The target was the YfcL protein from Colwelliaceae.

Target sequence: MSNNSNNSNIASNLLTSVADFYQYLDGLFDLDDTDSDTLFAGGYLRGLLSLVATKFGDESQAISSALIEEVNEKITQAKTELSPQDHAIVTNFWLKVQQRFPL

Starting nanobody, numbered sequentially rather than by an antibody scheme: QVQLQESGGGLVQPGGSLRLSCAASGFTSDILRESWVRQAPGEGREWVSVIFWLEDEIYYVDSVKGRFTIARDNVKNTLYLLMDSLKSDDTAVYYCAKKEMLRGGGVRTYWGQGTQVTVSS

A model of the two together, with the target as the first chain:
């Protein structure tokens, strides 16, 4: 239905399904003016989500509180592999993205 | 205590206009998201319009774009939904909802009681 996936619509939309979430994250790399911190955090979260979401279902699944909590746990664990600055970048991006879930 | 109180609903003819208000008090921390959400009988909740304060962006669901405007009066601490060109499909209970960042790093969403909007065709 929404084949008009231009950058302004992606930035303004609510994210209902895991597929919507993937499209949002992948779309950041198509924008010419996305800053480097956002690209880093988007890529990190995209990889993390690919691991986490498969335990809850396929991509058509709705974004659930259980999925969100699992992502929260993985971001907390990322302190062992990310610098404090990089962890803050990922954490801040995740806070912004969560606001797009209709929950 | 946090309180959200909607007002301004009512019965209106198709093509008419209404202004919904949501007066807020009691918030002590940053507000991350302010929303108007509607629910018709037997249907799920639909986010009609959202202010994302972290991005300073506004969302409208497609069915209301160009007809509805979300606005805020910071002096009165009041959120508005300006509704023009109303249609029978807009009939619903309209809720305001606000998401607060808690001091401990969590978030909490508060909901008003809702106000009925009825558009008779």
């Amino acid at each position: 239905m929404s084949n008009n996936s231009n950058n302004s619509n992606i930035a303004s939309n609510l994210l209902t399904s895991v597929a919507d979430f993937y499209q949002y994250l992948d779309g950041l790399f198509d924008l010419d003016d996305t800053d480097s911190d956002t690209l880093f955090a988007g890529g990190y979260l995209r990889g993390l989500l690919s691991l986490v979401a498969t335990k809850f279902g396929d991509e058509s699944q709705a974004i659930s509180s259980a999925l969100i909590e699992e992502v929260n746990e993985k971001i907390t664990q990322a302190k062992t592999e990310l610098s404090p600055q990089d962890h803050a970048i990922v954490t801040n991006f995740w806070l912004k993205v969560q606001q797009r879930f209709p929950l | 205590q946090v309180q959200l109180q909607e007002s301004g609903g009512g019965l209106v003819q198709p093509g008419g206009s209404l202004r919904l208000s949501c007066a807020a008090s009691g918030f002590t921390s940053d507000i991350l998201r302010e929303s108007w959400v509607r629910q018709a009988p037997g249907e799920g909740r639909e986010w009609v319009s959202v202010i994302f304060w972290l991005e300073d962006e506004i969302y409208y669901v497609d069915s209301v774009k160009g007809r509805f405007t979300i606005a805020r009066d910071n002096v009165k601490n009041t959120l508005y939904l300006l509704m023009d060109s109303l249609k029978s499909d807009d009939t619903a209970v309209y809720y305001c909802a606000k998401k607060e960042m808690l001091r401990g790093g969590g978030v909490r969403t508060y909901w008003g009681q809702g106000t009925q909007v009825t558009v008779s065709s």

All structures here were predicted, and every verdict on binding was computed from their interfaces, not measured.

## Mutant 1: F52M

Phe52, in the binder's CDR2, lay against target Leu14, Gln99 and Arg100. With methionine there, computed binding went up, and this mutant replaced the starting design as the reference. Met52 kept Gln99 and Arg100 but let go of Leu14. The pose shifted: binder Leu32 eased away from target Gln99, while binder Trp53 and Leu54 formed backbone hydrogen bonds to it, with Leu54 also packing against it. A flexible nonpolar chain probably fitted this spot better than a rigid ring.

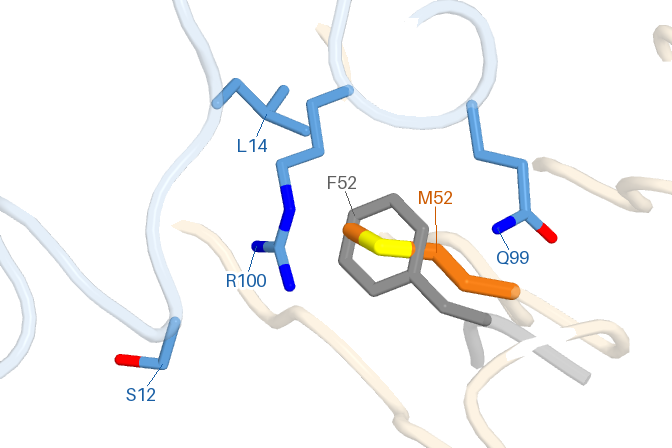
F52M beside target Leu14, Gln99 and Arg100, with the old side chain gray, the new one orange and target residues blue. Throughout, dashed lines are the polar contacts of just the one model drawn; the description keeps to bonds found in a majority of the models.

## Mutant 2: L32Q and W53P

Leu32 in CDR1 only grazed target Leu95 and Gln99, and Trp53 in CDR2 bonded to Gln99 through its backbone. Changing both left computed binding about level, so neither change was kept. Gln32 found no lasting partner, and Pro53 leaned on Gln99 without the hydrogen bond. In CDR3, Lys99 gained bonds to the backbone of target Gln98 and Phe101, and binder Met101 met Gln98, which may have offset what was lost.

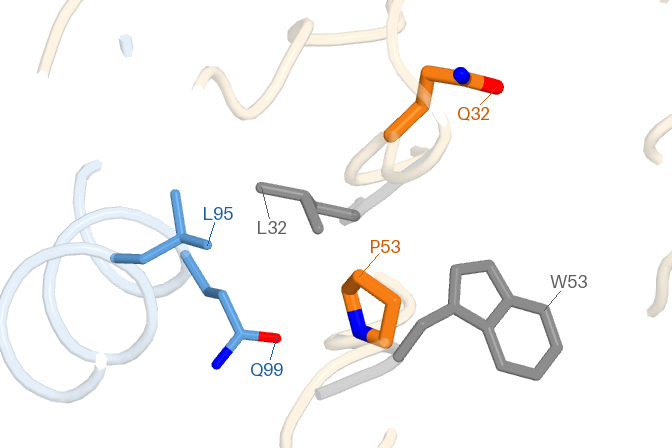
W53P and L32Q near target Leu95 and Gln99.

## Mutant 3: W53S and K99Y

Serine replaced binder Trp53, with its backbone bond to target Gln99, and tyrosine replaced CDR3's Lys99, which brushed target Gln98 and Leu103. The result was a predicted loss. The nanobody docked differently, with Tyr99 against target Phe40 and Ser53 making no consistent contact. Either change could have unsettled the earlier arrangement.

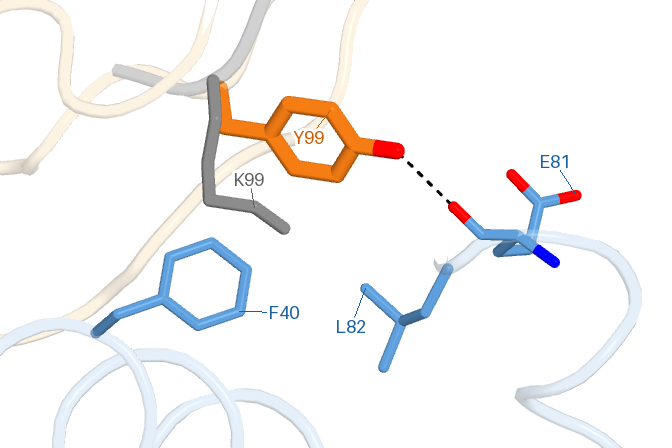
K99Y near target Phe40, Glu81 and Leu82, with the old binder laid onto the new pose.

## Mutant 4: K99Y

Here binder Lys99, in light contact with target Gln98 and Leu103, became tyrosine while Trp53 stayed. Computed binding went down sharply, and the complex could not be modelled with confidence. Tyrosine was therefore damaging by itself, perhaps because a broad, stiff ring fitted poorly beside the target's C-terminus.

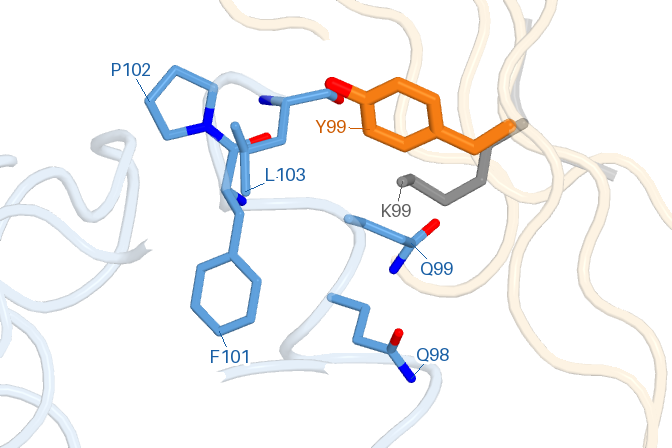
K99Y laid onto the reference pose, near target Gln98, Phe101 and Leu103.

## Mutant 5: K99R and G106R

Two CDR3 residues became arginine: Lys99, at the edge of target Gln98 and Leu103, and Gly106, which had no stable partner. The predicted gain was large, and both changes entered the reference. Arg99 hydrogen-bonded to the backbone of target Gln98 and Leu103, while Arg106 formed a salt bridge with target Glu69 and rested on Asn72. Binder Gly105 added a backbone bond to Gln98. Arginine's reach and multiple hydrogen-bond donors plausibly suited both the backbone carbonyls and the acidic helix surface, though the gain could not be divided between the two changes.

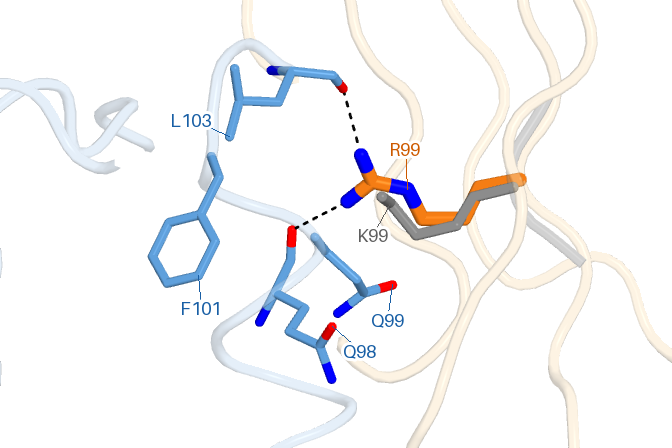
K99R among target Gln98, Gln99, Phe101 and Leu103.

## Mutant 6: L54N

Leu54 in CDR2 nestled against Leu95, Lys96 and Gln99 on a target helix, its backbone also bonding to Gln99. Asparagine proved far inferior by the score. Asn54 held no steady contact, and binder Val107 came away from target Gln98. Since asparagine is close to leucine in size, the likely problem was a polar amide facing a leucine and the aliphatic stems of its neighbours.

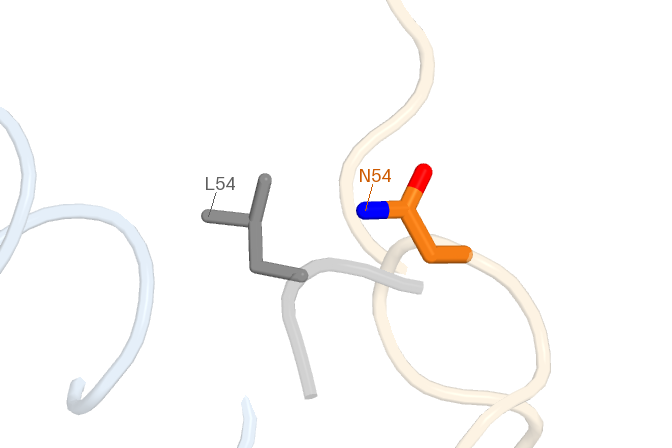
L54N, with the old binder laid onto the new pose.

## Mutant 7: R33G and R99H

Arg33 in CDR1 hydrogen-bonded to the backbone of target Gln99, Phe101 and Leu103, and binder Arg99 to that of Gln98 and Leu103. Replacing both brought a large predicted loss. No reliable pose emerged. Glycine has no side chain and histidine is much shorter than arginine, so the hold on the target's tail was presumably gone.

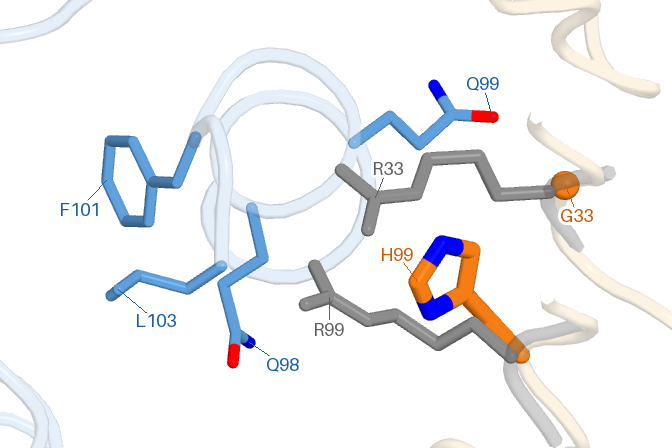
R33G and R99H laid onto the reference pose, beside target Gln98, Gln99, Phe101 and Leu103.

## Mutant 8: R33G and W53Y

Binder Arg33, which held the target's C-terminal backbone, again became glycine, now alongside tyrosine in place of Trp53, a backbone partner of target Gln99. Computed binding fell steeply, and the nanobody's placement was uncertain. Losing the arginine seemed the likelier cause, because tyrosine can make the same backbone bonds as tryptophan, but this pair did not isolate it.

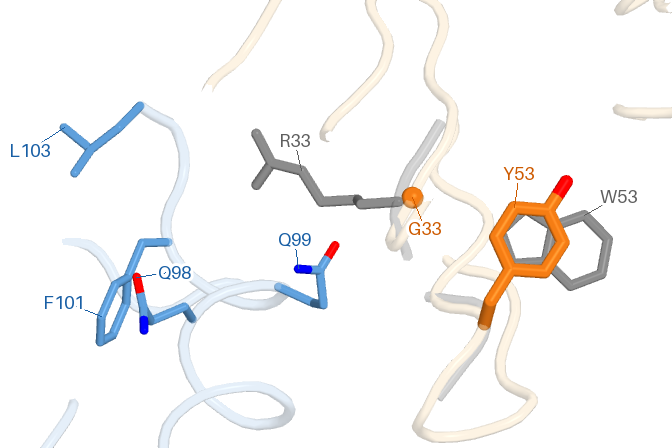
R33G and W53Y with target Gln98, Gln99, Phe101 and Leu103.

## Mutant 9: R33F

This change touched only binder Arg33, which lay along target Gln99 and bonded to the backbone there and at Phe101 and Leu103. By the score, the mutant was far inferior to the reference. Phe33 preserved the packing against Gln99 but none of the hydrogen bonds, suggesting that bulk could not stand in for the guanidinium group.

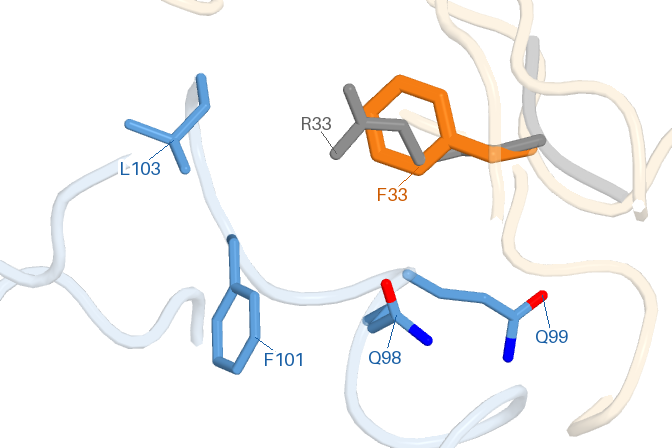
R33F facing target Gln98, Gln99, Phe101 and Leu103.

## Mutant 10: M52H

Histidine took the place of binder Met52, which sat against target Gln99 and Arg100. A large predicted loss followed. There was no trustworthy pose from which to read contacts, but a rigid, polar ring may have been a poor substitute for a pliable nonpolar chain.

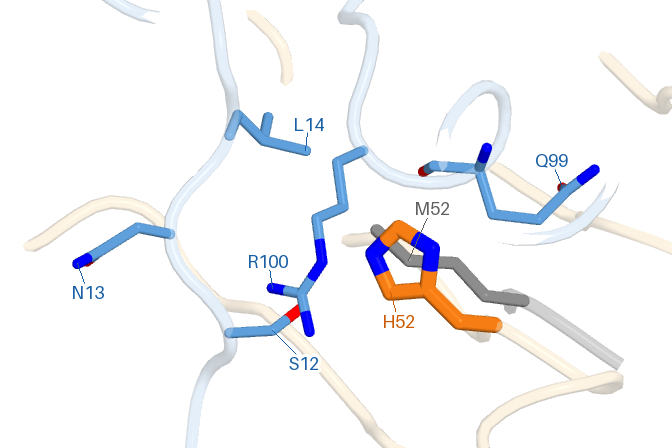
M52H near target Leu14, Gln99 and Arg100.

## Mutant 11: L32H and M52F

Binder Leu32, which skimmed target Leu95 and Gln99, became histidine, and Met52, against target Gln99 and Arg100, returned to phenylalanine. Computed binding went down. Yet His32 bonded to the backbone of Leu95 and packed against it, Gln98 and Gln99, while Phe52 regained target Leu14. Elsewhere, binder Tyr59 lost target Asn13 and binder Val107 lost Gln98. The local additions apparently came at a wider cost, consistent with the earlier preference for methionine, although His32 may have shared the blame.

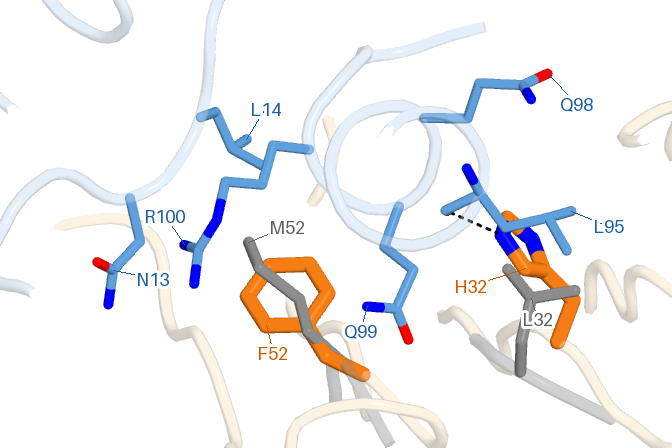
M52F and L32H with target Asn13, Leu14, Leu95, Gln98, Gln99 and Arg100.

## Mutant 12: M52Q

Binder Met52, the neighbour of target Gln99 and Arg100, was exchanged for glutamine, similar in length but polar. Computed binding dropped a long way. Gln52 touched only Gln99, and binder Trp53 and Leu54 lost their backbone bonds to that residue. Shape alone seemed insufficient, and methionine's nonpolar character probably helped seat the loop.

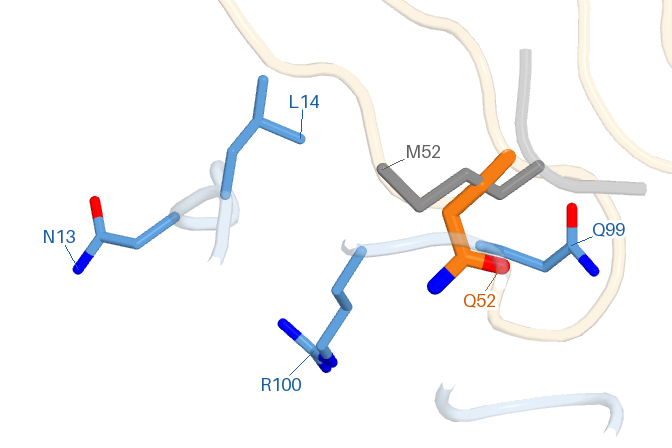
M52Q beside target Asn13, Leu14, Gln99 and Arg100.

## Mutant 13: G105V

Gly105 in CDR3 contributed a backbone hydrogen bond to target Gln98. With valine, the mutant roughly tied the reference by the score and was not carried forward. Val105 kept the bond and reached target Asn72, Thr91 and Trp94, but binder Val107 slipped off Gln98. There was evidently room for a side chain, with one patch of packing perhaps traded for another.

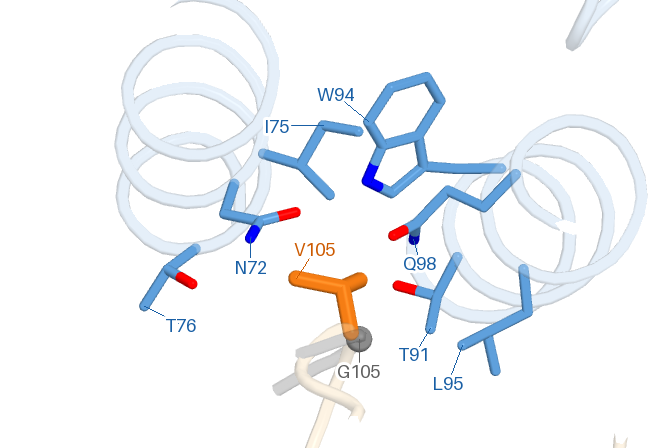
G105V among target Asn72, Thr91, Trp94 and Gln98.

## Mutant 14: R33L and V107S

Leucine replaced binder Arg33, which bonded to the target's C-terminal backbone, and serine replaced CDR3's Val107, which rested on target Gln98. Together they produced a large predicted loss. In a shifted pose, Leu33 merely packed against target Gln99, and Ser107 scarcely reached Gln98. The missing hydrogen bonds echoed R33F, though the smaller, polar serine may also have contributed.

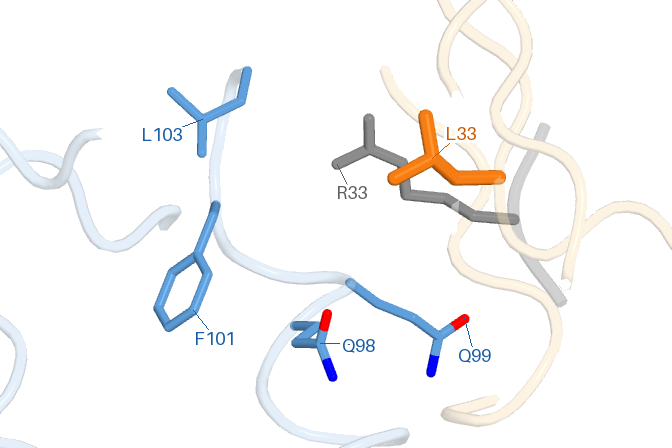
R33L beside target Gln98, Gln99, Phe101 and Leu103.

## Mutant 15: M52D

Aspartate put a negative charge where binder Met52 had met target Gln99 and Arg100. The mutant was inferior by the score, though less severely than with histidine or glutamine. Asp52 and the backbone of binder Leu32 now hydrogen-bonded to Gln99, while binder Trp53 and Leu54 ceased to. Binder Glu55 switched its salt bridge from target Arg100 to Lys96. These new polar contacts may have partly compensated for losing methionine.

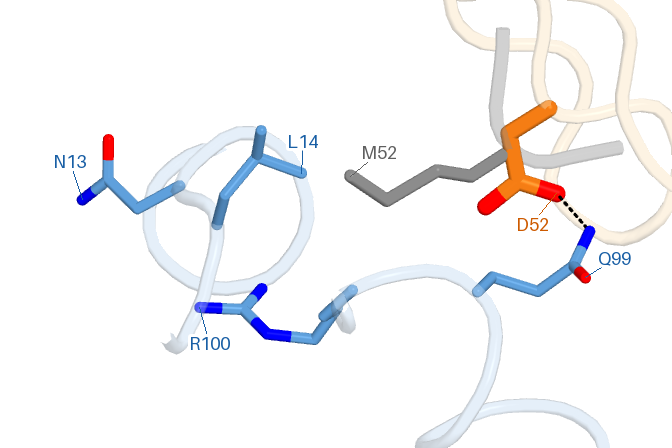
M52D near target Asn13, Leu14, Gln99 and Arg100.

## Mutant 16: L54E and R106S

Binder Leu54 covered target Leu95, Lys96 and Gln99, while binder Arg106 engaged Glu69 and Asn72. Changing both sent computed binding far down. Glu54 touched only Lys96, Ser106 had no regular partner, and the pose moved. Binder Arg99 traded its bond to target Gln98 for one to Gln99, and binder Trp53 and Met101 lost contacts too. Removing a hydrophobic contact and a charge pair together probably loosened both loops.

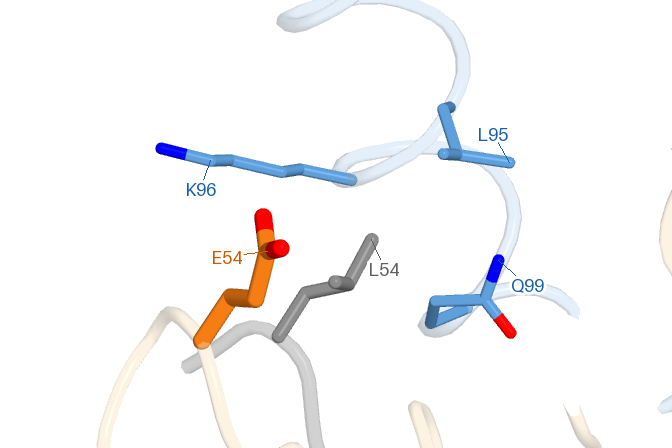
L54E against target Leu95, Lys96 and Gln99.

## Mutant 17: L32I

Leu32 in CDR1, only glancing off target Leu95 and Gln99, became its isomer isoleucine. This gave a predicted gain, and the mutant became the reference. Ile32 touched the same residues just as lightly, so the contacts did not explain the improvement.

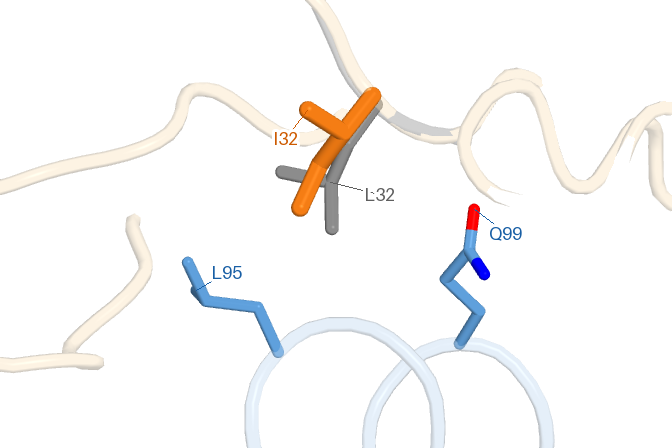
L32I near target Leu95 and Gln99.

## Mutant 18: D56Y

Asp56 in CDR2 had no persistent contact with the target. Computed binding was essentially unchanged with tyrosine, and the reference stood. Tyr56 found no partner either, which was probably why so different a side chain mattered so little.

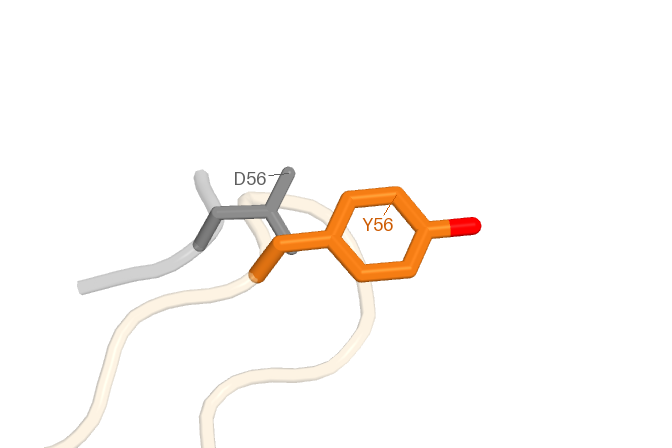
D56Y in the binder.

## Mutant 19: R106N

In the current reference, binder Arg106 formed salt bridges with both target Glu69 and Glu73 and lay against Asn72. Asparagine lowered computed binding and was not kept. Short and uncharged, Asn106 made no lasting contact, supporting the idea that this arginine contributed in its own right.

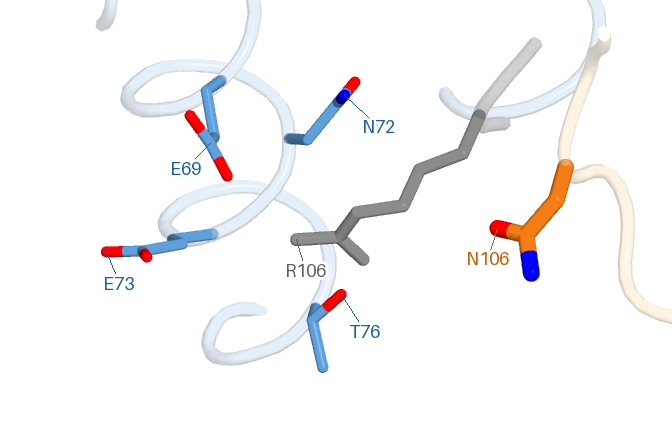
R106N opposite target Glu69, Asn72, Glu73 and Thr76.

## The final design and what the predictions favored

The best design was mutant 17, which carried L32I, F52M, K99R and G106R. It was far superior to the start by the score, and its interface was predicted with confidence.

Final sequence: QVQLQESGGGLVQPGGSLRLSCAASGFTSDIIRESWVRQAPGEGREWVSVIMWLEDEIYYVDSVKGRFTIARDNVKNTLYLLMDSLKSDDTAVYYCAKREMLRGGRVRTYWGQGTQVTVSS

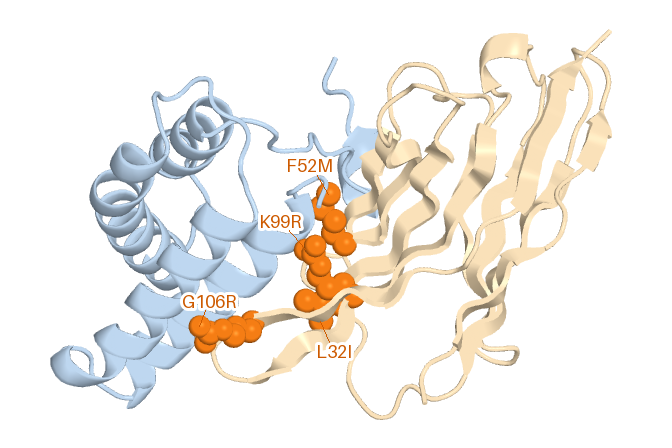
The final complex, with the target pale blue, the binder pale orange and side chains that differ from the start as orange spheres.

The predictions favored a binder that held the target's last helix and C-terminal tail, from Leu95 to Leu103. Arginines at binder positions 33 and 99 supplied hydrogen bonds to that backbone, and another at 106 reached target Glu69 and Glu73. CDR2 did best with flexible, nonpolar Met52 and hydrophobic Leu54, its backbone bonded to target Gln99.

Around this core, binder Glu55 and Glu57 paired with target Arg100, framework Trp47 and Tyr59 flanked target Leu14, and binder Met101 and Val107 met Leu95 and Gln98, though none of these was changed alone. Isoleucine was preferred to leucine at binder position 32, while positions 56 and 105 tolerated the larger residues tried.

The predictions argued against replacing any of those binder arginines, against tyrosine at 99, against rings or polar groups at 52, and against polar side chains at 54. Added contacts were not enough in themselves when existing packing was lost elsewhere.